# Mutating a minibinder against a bacterial thioesterase domain-containing protein

The target is a bacterial thioesterase domain-containing protein, or possibly one domain of it. Its binding site spans the face of several strands and the neighboring loops and helices, mixing hydrophobic side chains with lysines and an arginine.

Target sequence: MSMVLKTEKVIKEWTDYNGHLNVAYYVLIFDIAADIMLDNFKMGGMSAKKDKRTTFVAEMHTIYNQEVRLGEEVETHITYVDHDKKRIHYRLSMFHKEKKYLAATNEVLSLYVDLGQRKVVEFDPDRIKIIDDFIKKNLTKFKSDKLIFSGKLKK

Starting binder, 78 residues: MVNLDYPLVERIRTPDNKATLIIRKDPDSNSYVAAFEIKGEYYYVPLSIYKKDGKWKFIDGDGEKYTLEEVLEEAEEL

Backbone model:
Amino acid sequence: MSMVLKTEKVIKEWTDYNGHLNVAYYVLIFDIAADIMLDNFKMGGMSAKKDKRTTFVAEMHTIYNQEVRLGEEVETHITYVDHDKKRIHYRLSMFHKEKKYLAATNEVLSLYVDLGQRKVVEFDPDRIKIIDDFIKKNLTKFKSDKLIFSGKLKK
Amino acid sequence: MVNLDYPLVERIRTPDNKATLIIRKDPDSNSYVAAFEIKGEYYYVPLSIYKKDGKWKFIDGDGEKYTLEEVLEEAEEL
Repeated sequence: MSMVLKTEKVIKEWTDYNGHLNVAYYVLIFDIAADIMLDNFKMGGMSAKKDKRTTFVAEMHTIYNQEVRLGEEVETHITYVDHDKKRIHYRLSMFHKEKKYLAATNEVLSLYVDLGQRKVVEFDPDRIKIIDDFIKKNLTKFKSDKLIFSGKLKK
Repeated sequence: MVNLDYPLVERIRTPDNKATLIIRKDPDSNSYVAAFEIKGEYYYVPLSIYKKDGKWKFIDGDGEKYTLEEVLEEAEEL
């Protein structure tokens, strides 16, 4: 699984009258990229359909660093992921592809849900293994110190 | 994930010769991805990667910039 999730080109429907990416559509771009990550962890749309296992967002914190204009490209990366028995905590970082700056970050705390019971449940062991294998391969010195939801996981 | 299937761009040995930084390119997006190979295992480099004036540049999730030399030094602690 790549740390690079998705490249998006900013379209007119996502911009304000000045041609700048609207704050709501930063979040849309993040959400689209998050779905790719969640599918790779077997807790996204395919898991919801096949296994009735999905995630529900509990909290989200977005930092808007710099504008992005109509027609410009952004590249969204996974820059943090952790979990406890029933929650996944992650942060995505949006980089301007050409100009090479950090445009925004989106930190999310989500709950693992059984759709059949409509209940928060503990992660199935195969999902935990996928996440843990991904975490094990990350370089620890590149982790962010700016996490808002640190301490929300109950390990 | 994409690490082993993307076209190879460059392999760079760490100064201690214990690891190799492998840079590949997603041909659809032209985005670079990188991993360290250490004893047959692959470790993602969680940085945005580009090349400027013939030199590799790296940016982390907080916007902090790193040189290639700094990134290679981080591998020595894996």

All structures and changes in binding described here come from computation, not experiment. Each candidate is built on the best design so far, called the parent, and compared with it.

## Candidate 1: I59D and D62Q

Binder I59, on a strand, rests against target F95 and K100. Binder D62, in a loop, forms a salt bridge with target R91, hydrogen-bonds to S144 and touches K146. Once I59D and D62Q are in the sequence, predicted affinity is lower. No reliable bound arrangement emerges. One possible cost is burying a charged aspartate against an aromatic ring.

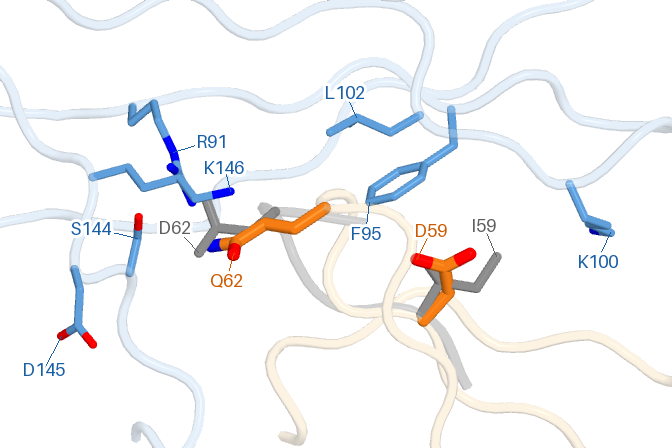
I59D and D62Q overlaid on the parent's pose, with old side chains gray, new ones orange, and target residues including R91, F95 and K100 blue. Only one of the repeated predictions is pictured each time, with dashes for its possible hydrogen bonds; the discussion ignores those that don't recur across predictions.

## Candidate 2: S31N and Y44D

Binder strand residue S31 hydrogen-bonds to target E75. Binder loop residue Y44 lies against target M3, F134 and K137, and hydrogen-bonds to the backbones of target M1 and K137. With S31N and Y44D, modelled binding drops. The binder's placement becomes uncertain, perhaps because aspartate cannot cover the surface that a ring does.

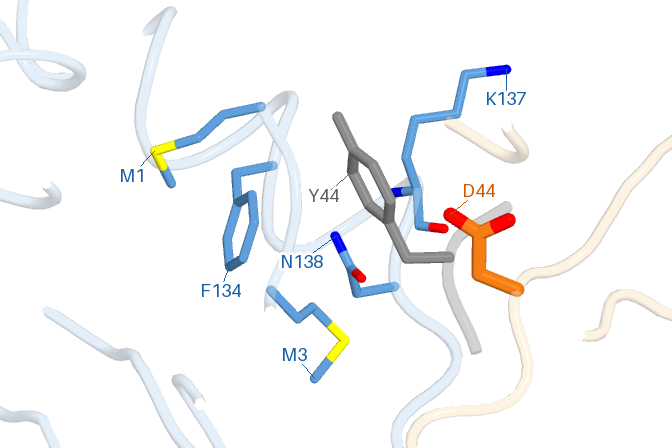
Y44D beside target M1, M3, F134 and K137.

## Candidate 3: V33D and S48Q

These binder strand residues meet nonpolar partners: V33 touches target V4, and S48 touches target F95. Assuming the binder acquires V33D and S48Q, the complex is expected to be less stable. There is no dependable structure to inspect, but charged or polar groups plausibly suit these partners poorly.

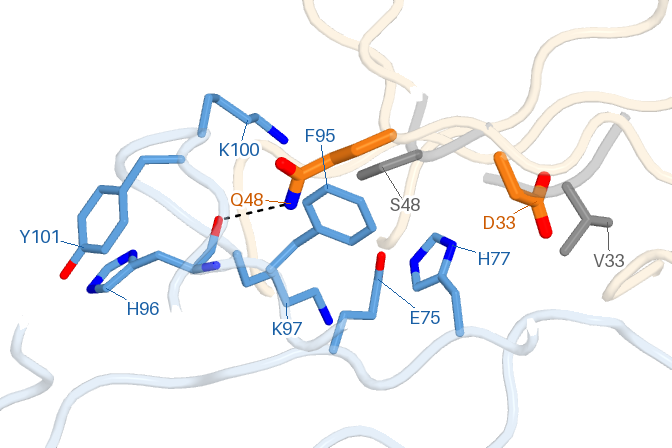
S48Q and V33D, with target H77, F95 and K100.

## Candidate 4: Y50Q and G61L

Binder strand residue Y50 leans on target K100, while the backbone of binder G61 hydrogen-bonds to target S93. Under Y50Q and G61L, the predicted interface becomes weaker. The new contacts cannot be assigned with confidence. Leucine may crowd or strain the loop that holds glycine, and losing the tyrosine ring may also matter.

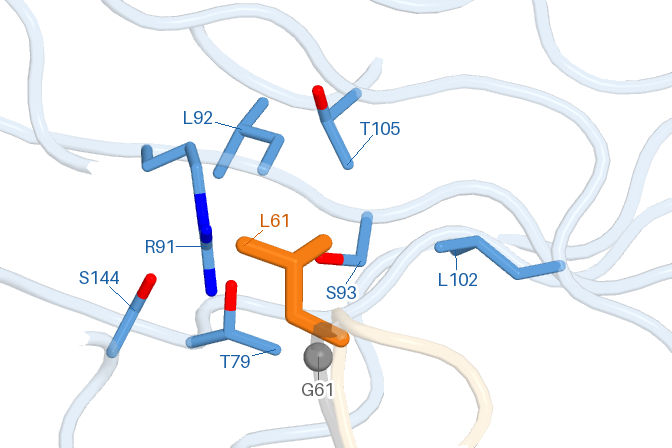
G61L overlaid on the parent's pose, near target T79, R91 and S93.

## Candidate 5: S31N and Y43T

Binder S31 bonds to target E75, and binder Y43, on the next strand, lies against target K137. When S31N and Y43T are applied, contact with the target is predicted to weaken. No trustworthy complex results. Asparagine may fit the hydrogen-bond geometry less well, or threonine may cover too little of the lysine.

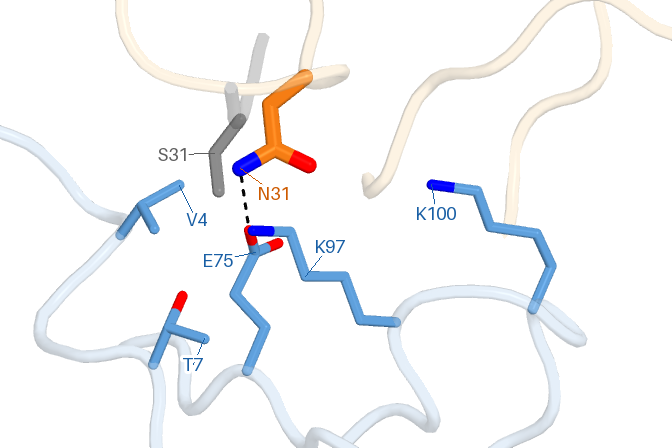
S31N with target V4, E75 and K97.

## Candidate 6: Y43F and Y44F

Both binder tyrosines touch target K137, and these mutations remove only their hydroxyls. Once Y43F and Y44F are in the sequence, computed affinity is about unchanged, so the parent stays.

Binder F43 only grazes target K136 and K137. Binder F44 keeps the backbone bond to target K137 and sits against M3 and N138. Elsewhere, binder V71 reaches target F142, while binder E41 loses its salt bridge to target K137. The hydroxyls appear dispensable.

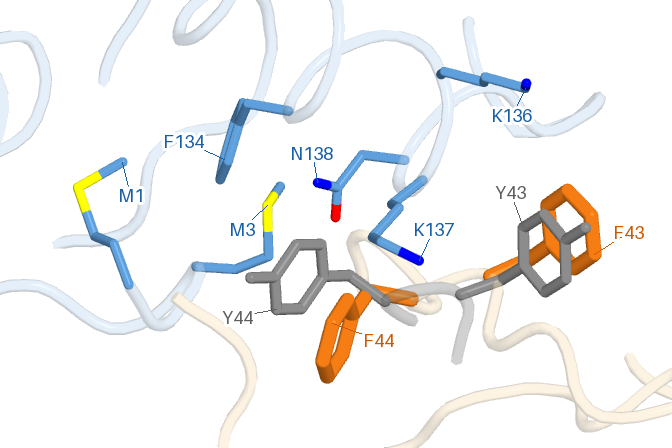
Y43F and Y44F with target M3, K136, K137 and N138.

## Candidate 7: L47N and D62T

Binder loop residue L47 touches target F142, and binder D62 pairs with target R91. With L47N and D62T, binding holds roughly steady in the model, and the parent is retained.

Binder N47 just brushes target H77, and binder T62 skims target R91, L102 and D145. Binder M1 and V33 also lose their packing. The contacts do not explain why this costs so little, though the salt bridge to target R91 seems nonessential.

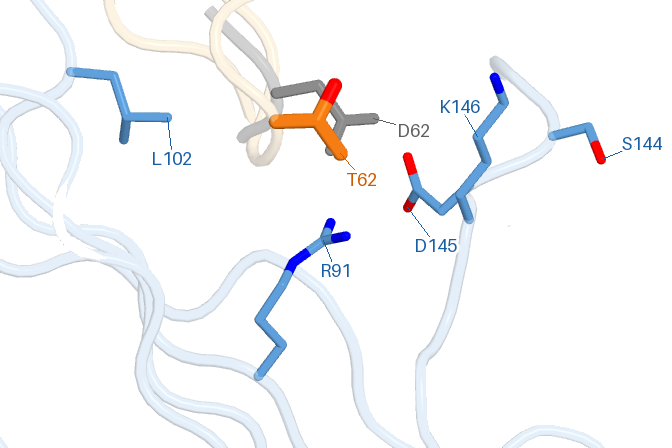
D62T with target R91, L102 and D145.

## Candidate 8: Y43D and E77W

Binder Y43 rests on target K137, and binder helix residue E77 forms a salt bridge with target K141. Assuming the binder acquires Y43D and E77W, the predicted complex is less stable. Its geometry is unresolved. Giving up a ring at one lysine or a complementary charge at the other could be responsible.

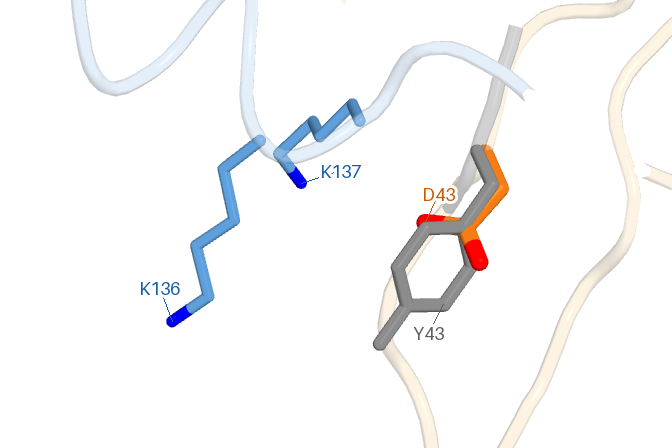
Y43D overlaid on the parent's pose, beside target K136 and K137.

## Candidate 9: Y43N and Y44I

These mutations replace both binder rings that touch target K137. Under Y43N and Y44I, the modelled interface becomes weaker. The binder finds no convincing placement. Since a pair of phenylalanines is tolerated, aromatic shape probably matters at one or both positions.

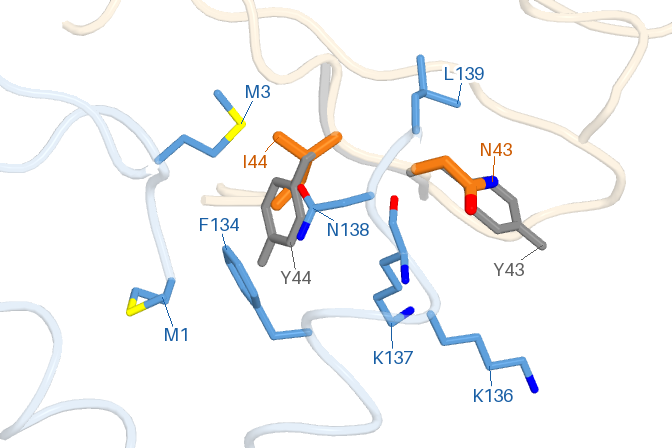
Y43N and Y44I with target M3, F134 and K137.

## Candidate 10: Y43F and S48L

Binder Y43 contacts target K137, and binder S48 contacts target F95. When Y43F and S48L are applied, contact with the target is predicted to strengthen greatly. This candidate becomes the parent.

Binder L48 nestles against target H77, F95 and K100, whereas binder F43 only brushes target K136, K137 and L139. Binder V33 leaves target V4, and binder E41 loses its salt bridge. Leucine plausibly buries ring surfaces and lysine carbons that serine cannot reach, although S48L is never tested alone.

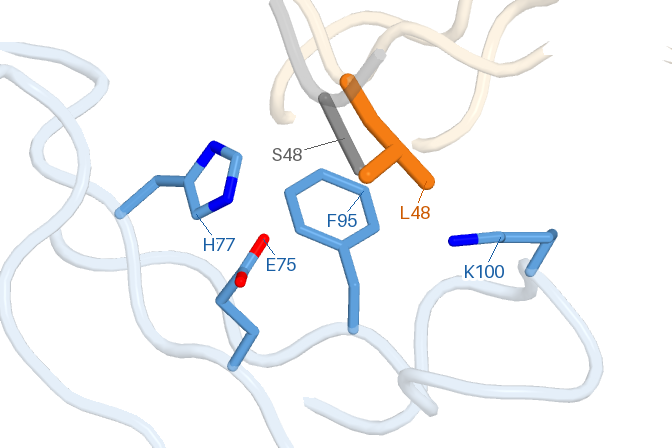
S48L with target H77, F95 and K100.

## Candidate 11: F43E and Y44E

Binder F43 lightly touches target K136, K137 and L139, while binder Y44 meets target K137 through packing and a backbone bond. Once F43E and Y44E are in the sequence, expected affinity is lower.

Binder E43 hydrogen-bonds to target T140, and binder E44 keeps the backbone bond and touches target N138. Binder E64 gains a salt bridge to target K146, but binder F36 and L78 both leave target L139. The new polar contacts apparently fail to repay the lost hydrophobic packing.

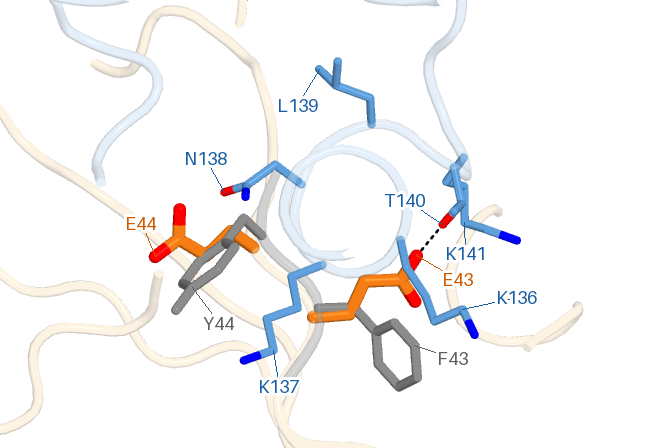
F43E and Y44E with target K137, N138, L139 and T140.

## Candidate 12: L47V and E74N

Binder L47 touches target F142. Binder helix residue E74 lies against target K141 and F142, forming a salt bridge with the lysine. With L47V and E74N, predicted binding drops.

Both new residues keep their packing partners, and binder V45 gains contact with target F142. However, the salt bridge disappears and binder Y44 stops packing against target K137. The shorter side chains may offer too little in exchange.

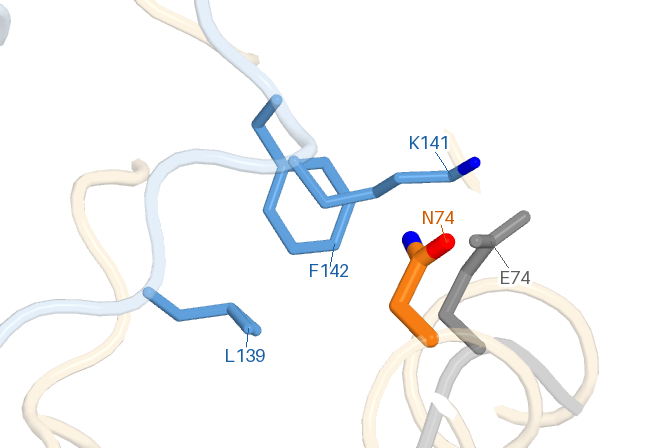
E74N with target L139, K141 and F142.

## Candidate 13: L48S and I59V

Binder L48 covers target H77, F95 and K100, and binder I59 also touches that phenylalanine. Assuming the binder acquires L48S and I59V, the computed complex is far less stable. No credible binding mode remains. Both mutations remove nonpolar bulk around target F95, which suggests that covering this patch matters.

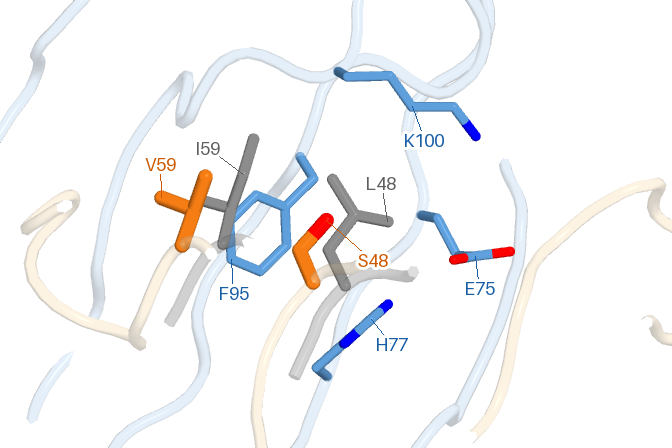
L48S and I59V with target H77, F95 and K100.

## Candidate 14: P46L and E74W

Binder loop residue P46 touches target F142, while binder E74 touches target F142 and pairs with K141. Under P46L and E74W, the predicted interface becomes stronger, and both mutations pass into the parent.

Binder L46 contacts target M3, T79, N138 and T140, and forms a backbone hydrogen bond with target L139. Unlike proline, leucine has a backbone NH to donate, which may enable this pairing. Binder W74 spreads across target L139, T140 and K141, perhaps offsetting the lost salt bridge.

Other contacts shift too. Binder E41 regains its salt bridge to target K137 and binder D62 meets target F142, while binder Y44, L47 and I59 lose packing. Neither mutation can be credited alone.

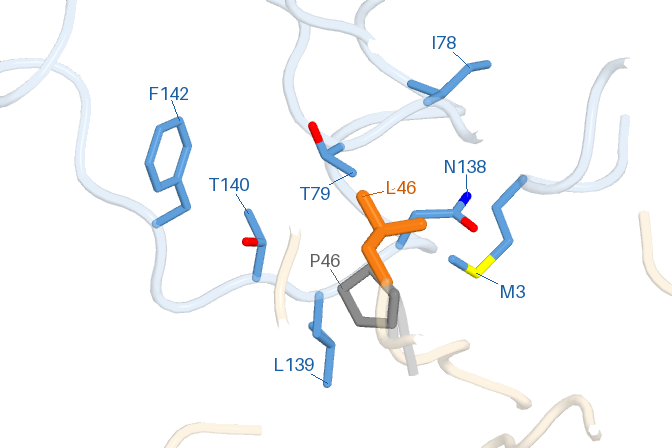
P46L with target M3, T79, N138 and L139.

## Candidate 15: V45I and W74Q

Binder loop residue V45 grazes target M3 and L139, and binder W74 covers target L139 through K141. When V45I and W74Q are applied, contact with the target is expected to weaken.

Binder I45 remains peripheral, and binder Q74 touches target F142 instead. Binder I59 returns to target F95, but binder L46 loses its backbone bond to target L139. The broad tryptophan ring may help hold that target loop in position for pairing.

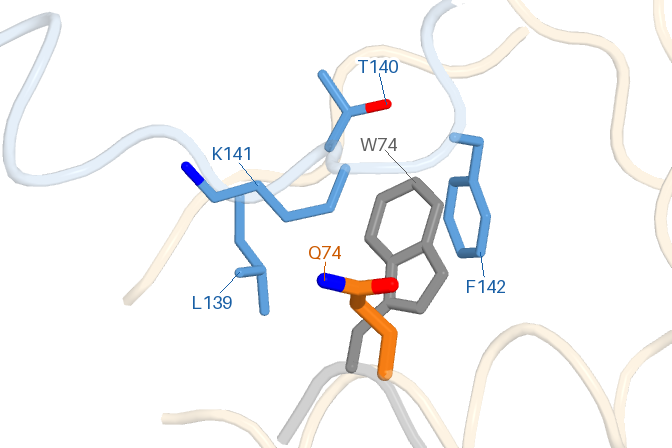
W74Q with target L139, T140, K141 and F142.

## Candidate 16: V45P and A75L

Binder V45 makes only glancing contact with target M3 and L139, and binder helix residue A75 has no persistent target partner. Once V45P and A75L are in the sequence, predicted affinity is higher. Both are kept.

Contacts at the mutated positions hardly change. Elsewhere, binder Y42 gains a backbone hydrogen bond to target K137, binder Y44 packs against that lysine again, and binder I59 returns to target F95. Binder L46 leaves target T140, and binder E77 loses its salt bridge. Proline may stiffen the loop in a useful shape, or leucine may alter the binder's internal packing; their effects are not separated.

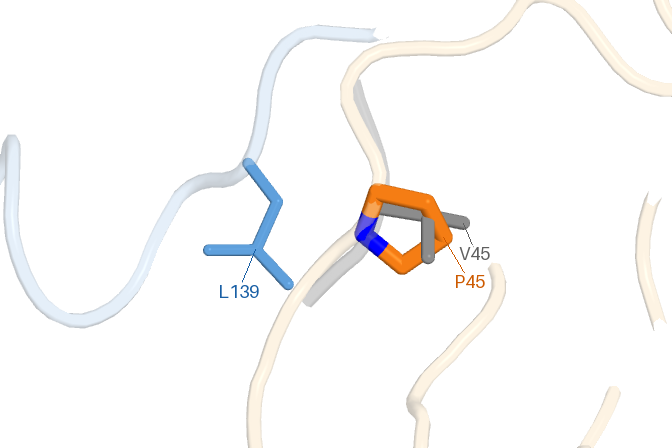
V45P beside target L139.

## The resulting design

Candidate 16 is the best overall, carrying Y43F, V45P, P46L, S48L, E74W and A75L. It is predicted to bind far better than the starting design, and its interface is modelled with confidence.

Final sequence: MVNLDYPLVERIRTPDNKATLIIRKDPDSNSYVAAFEIKGEYFYPLLLIYKKDGKWKFIDGDGEKYTLEEVLEWLEEL

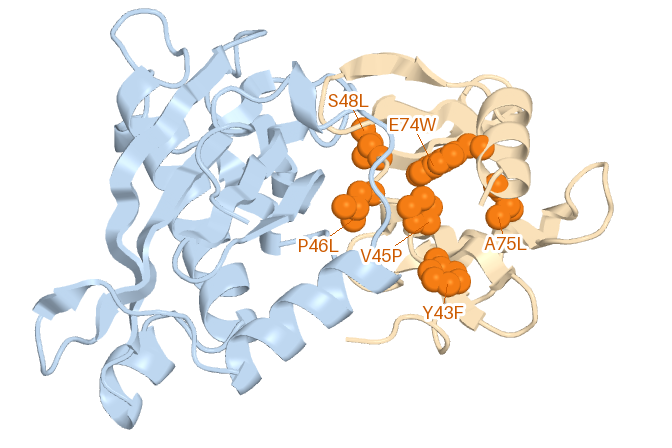
The final complex, with the target pale blue, the binder pale orange, and side chains that differ from the start as orange spheres.

## What this target wants from a binder

The predictions favor nonpolar coverage of the strand face around target F95, supplied by leucine at binder position 48 and isoleucine at 59. Along target K137 to K141, they favor backbone pairing through binder positions 42, 44 and 46, supported by aromatic rings at 43 and 44, leucine at 46 and tryptophan at 74. Binder P45 and L75 are favored as a pair, probably indirectly.

Polar contacts from binder S31 to target E75, binder G61 to target S93 and binder D62 to target R91 persist, though the last appears replaceable. Because mutations come in pairs, these preferences are inferences. The predictions argue against shrinking or charging the side chains around target F95, trading binder W74 for a smaller polar residue, or replacing the rings at binder positions 43 and 44 with acids, even with target lysines close by.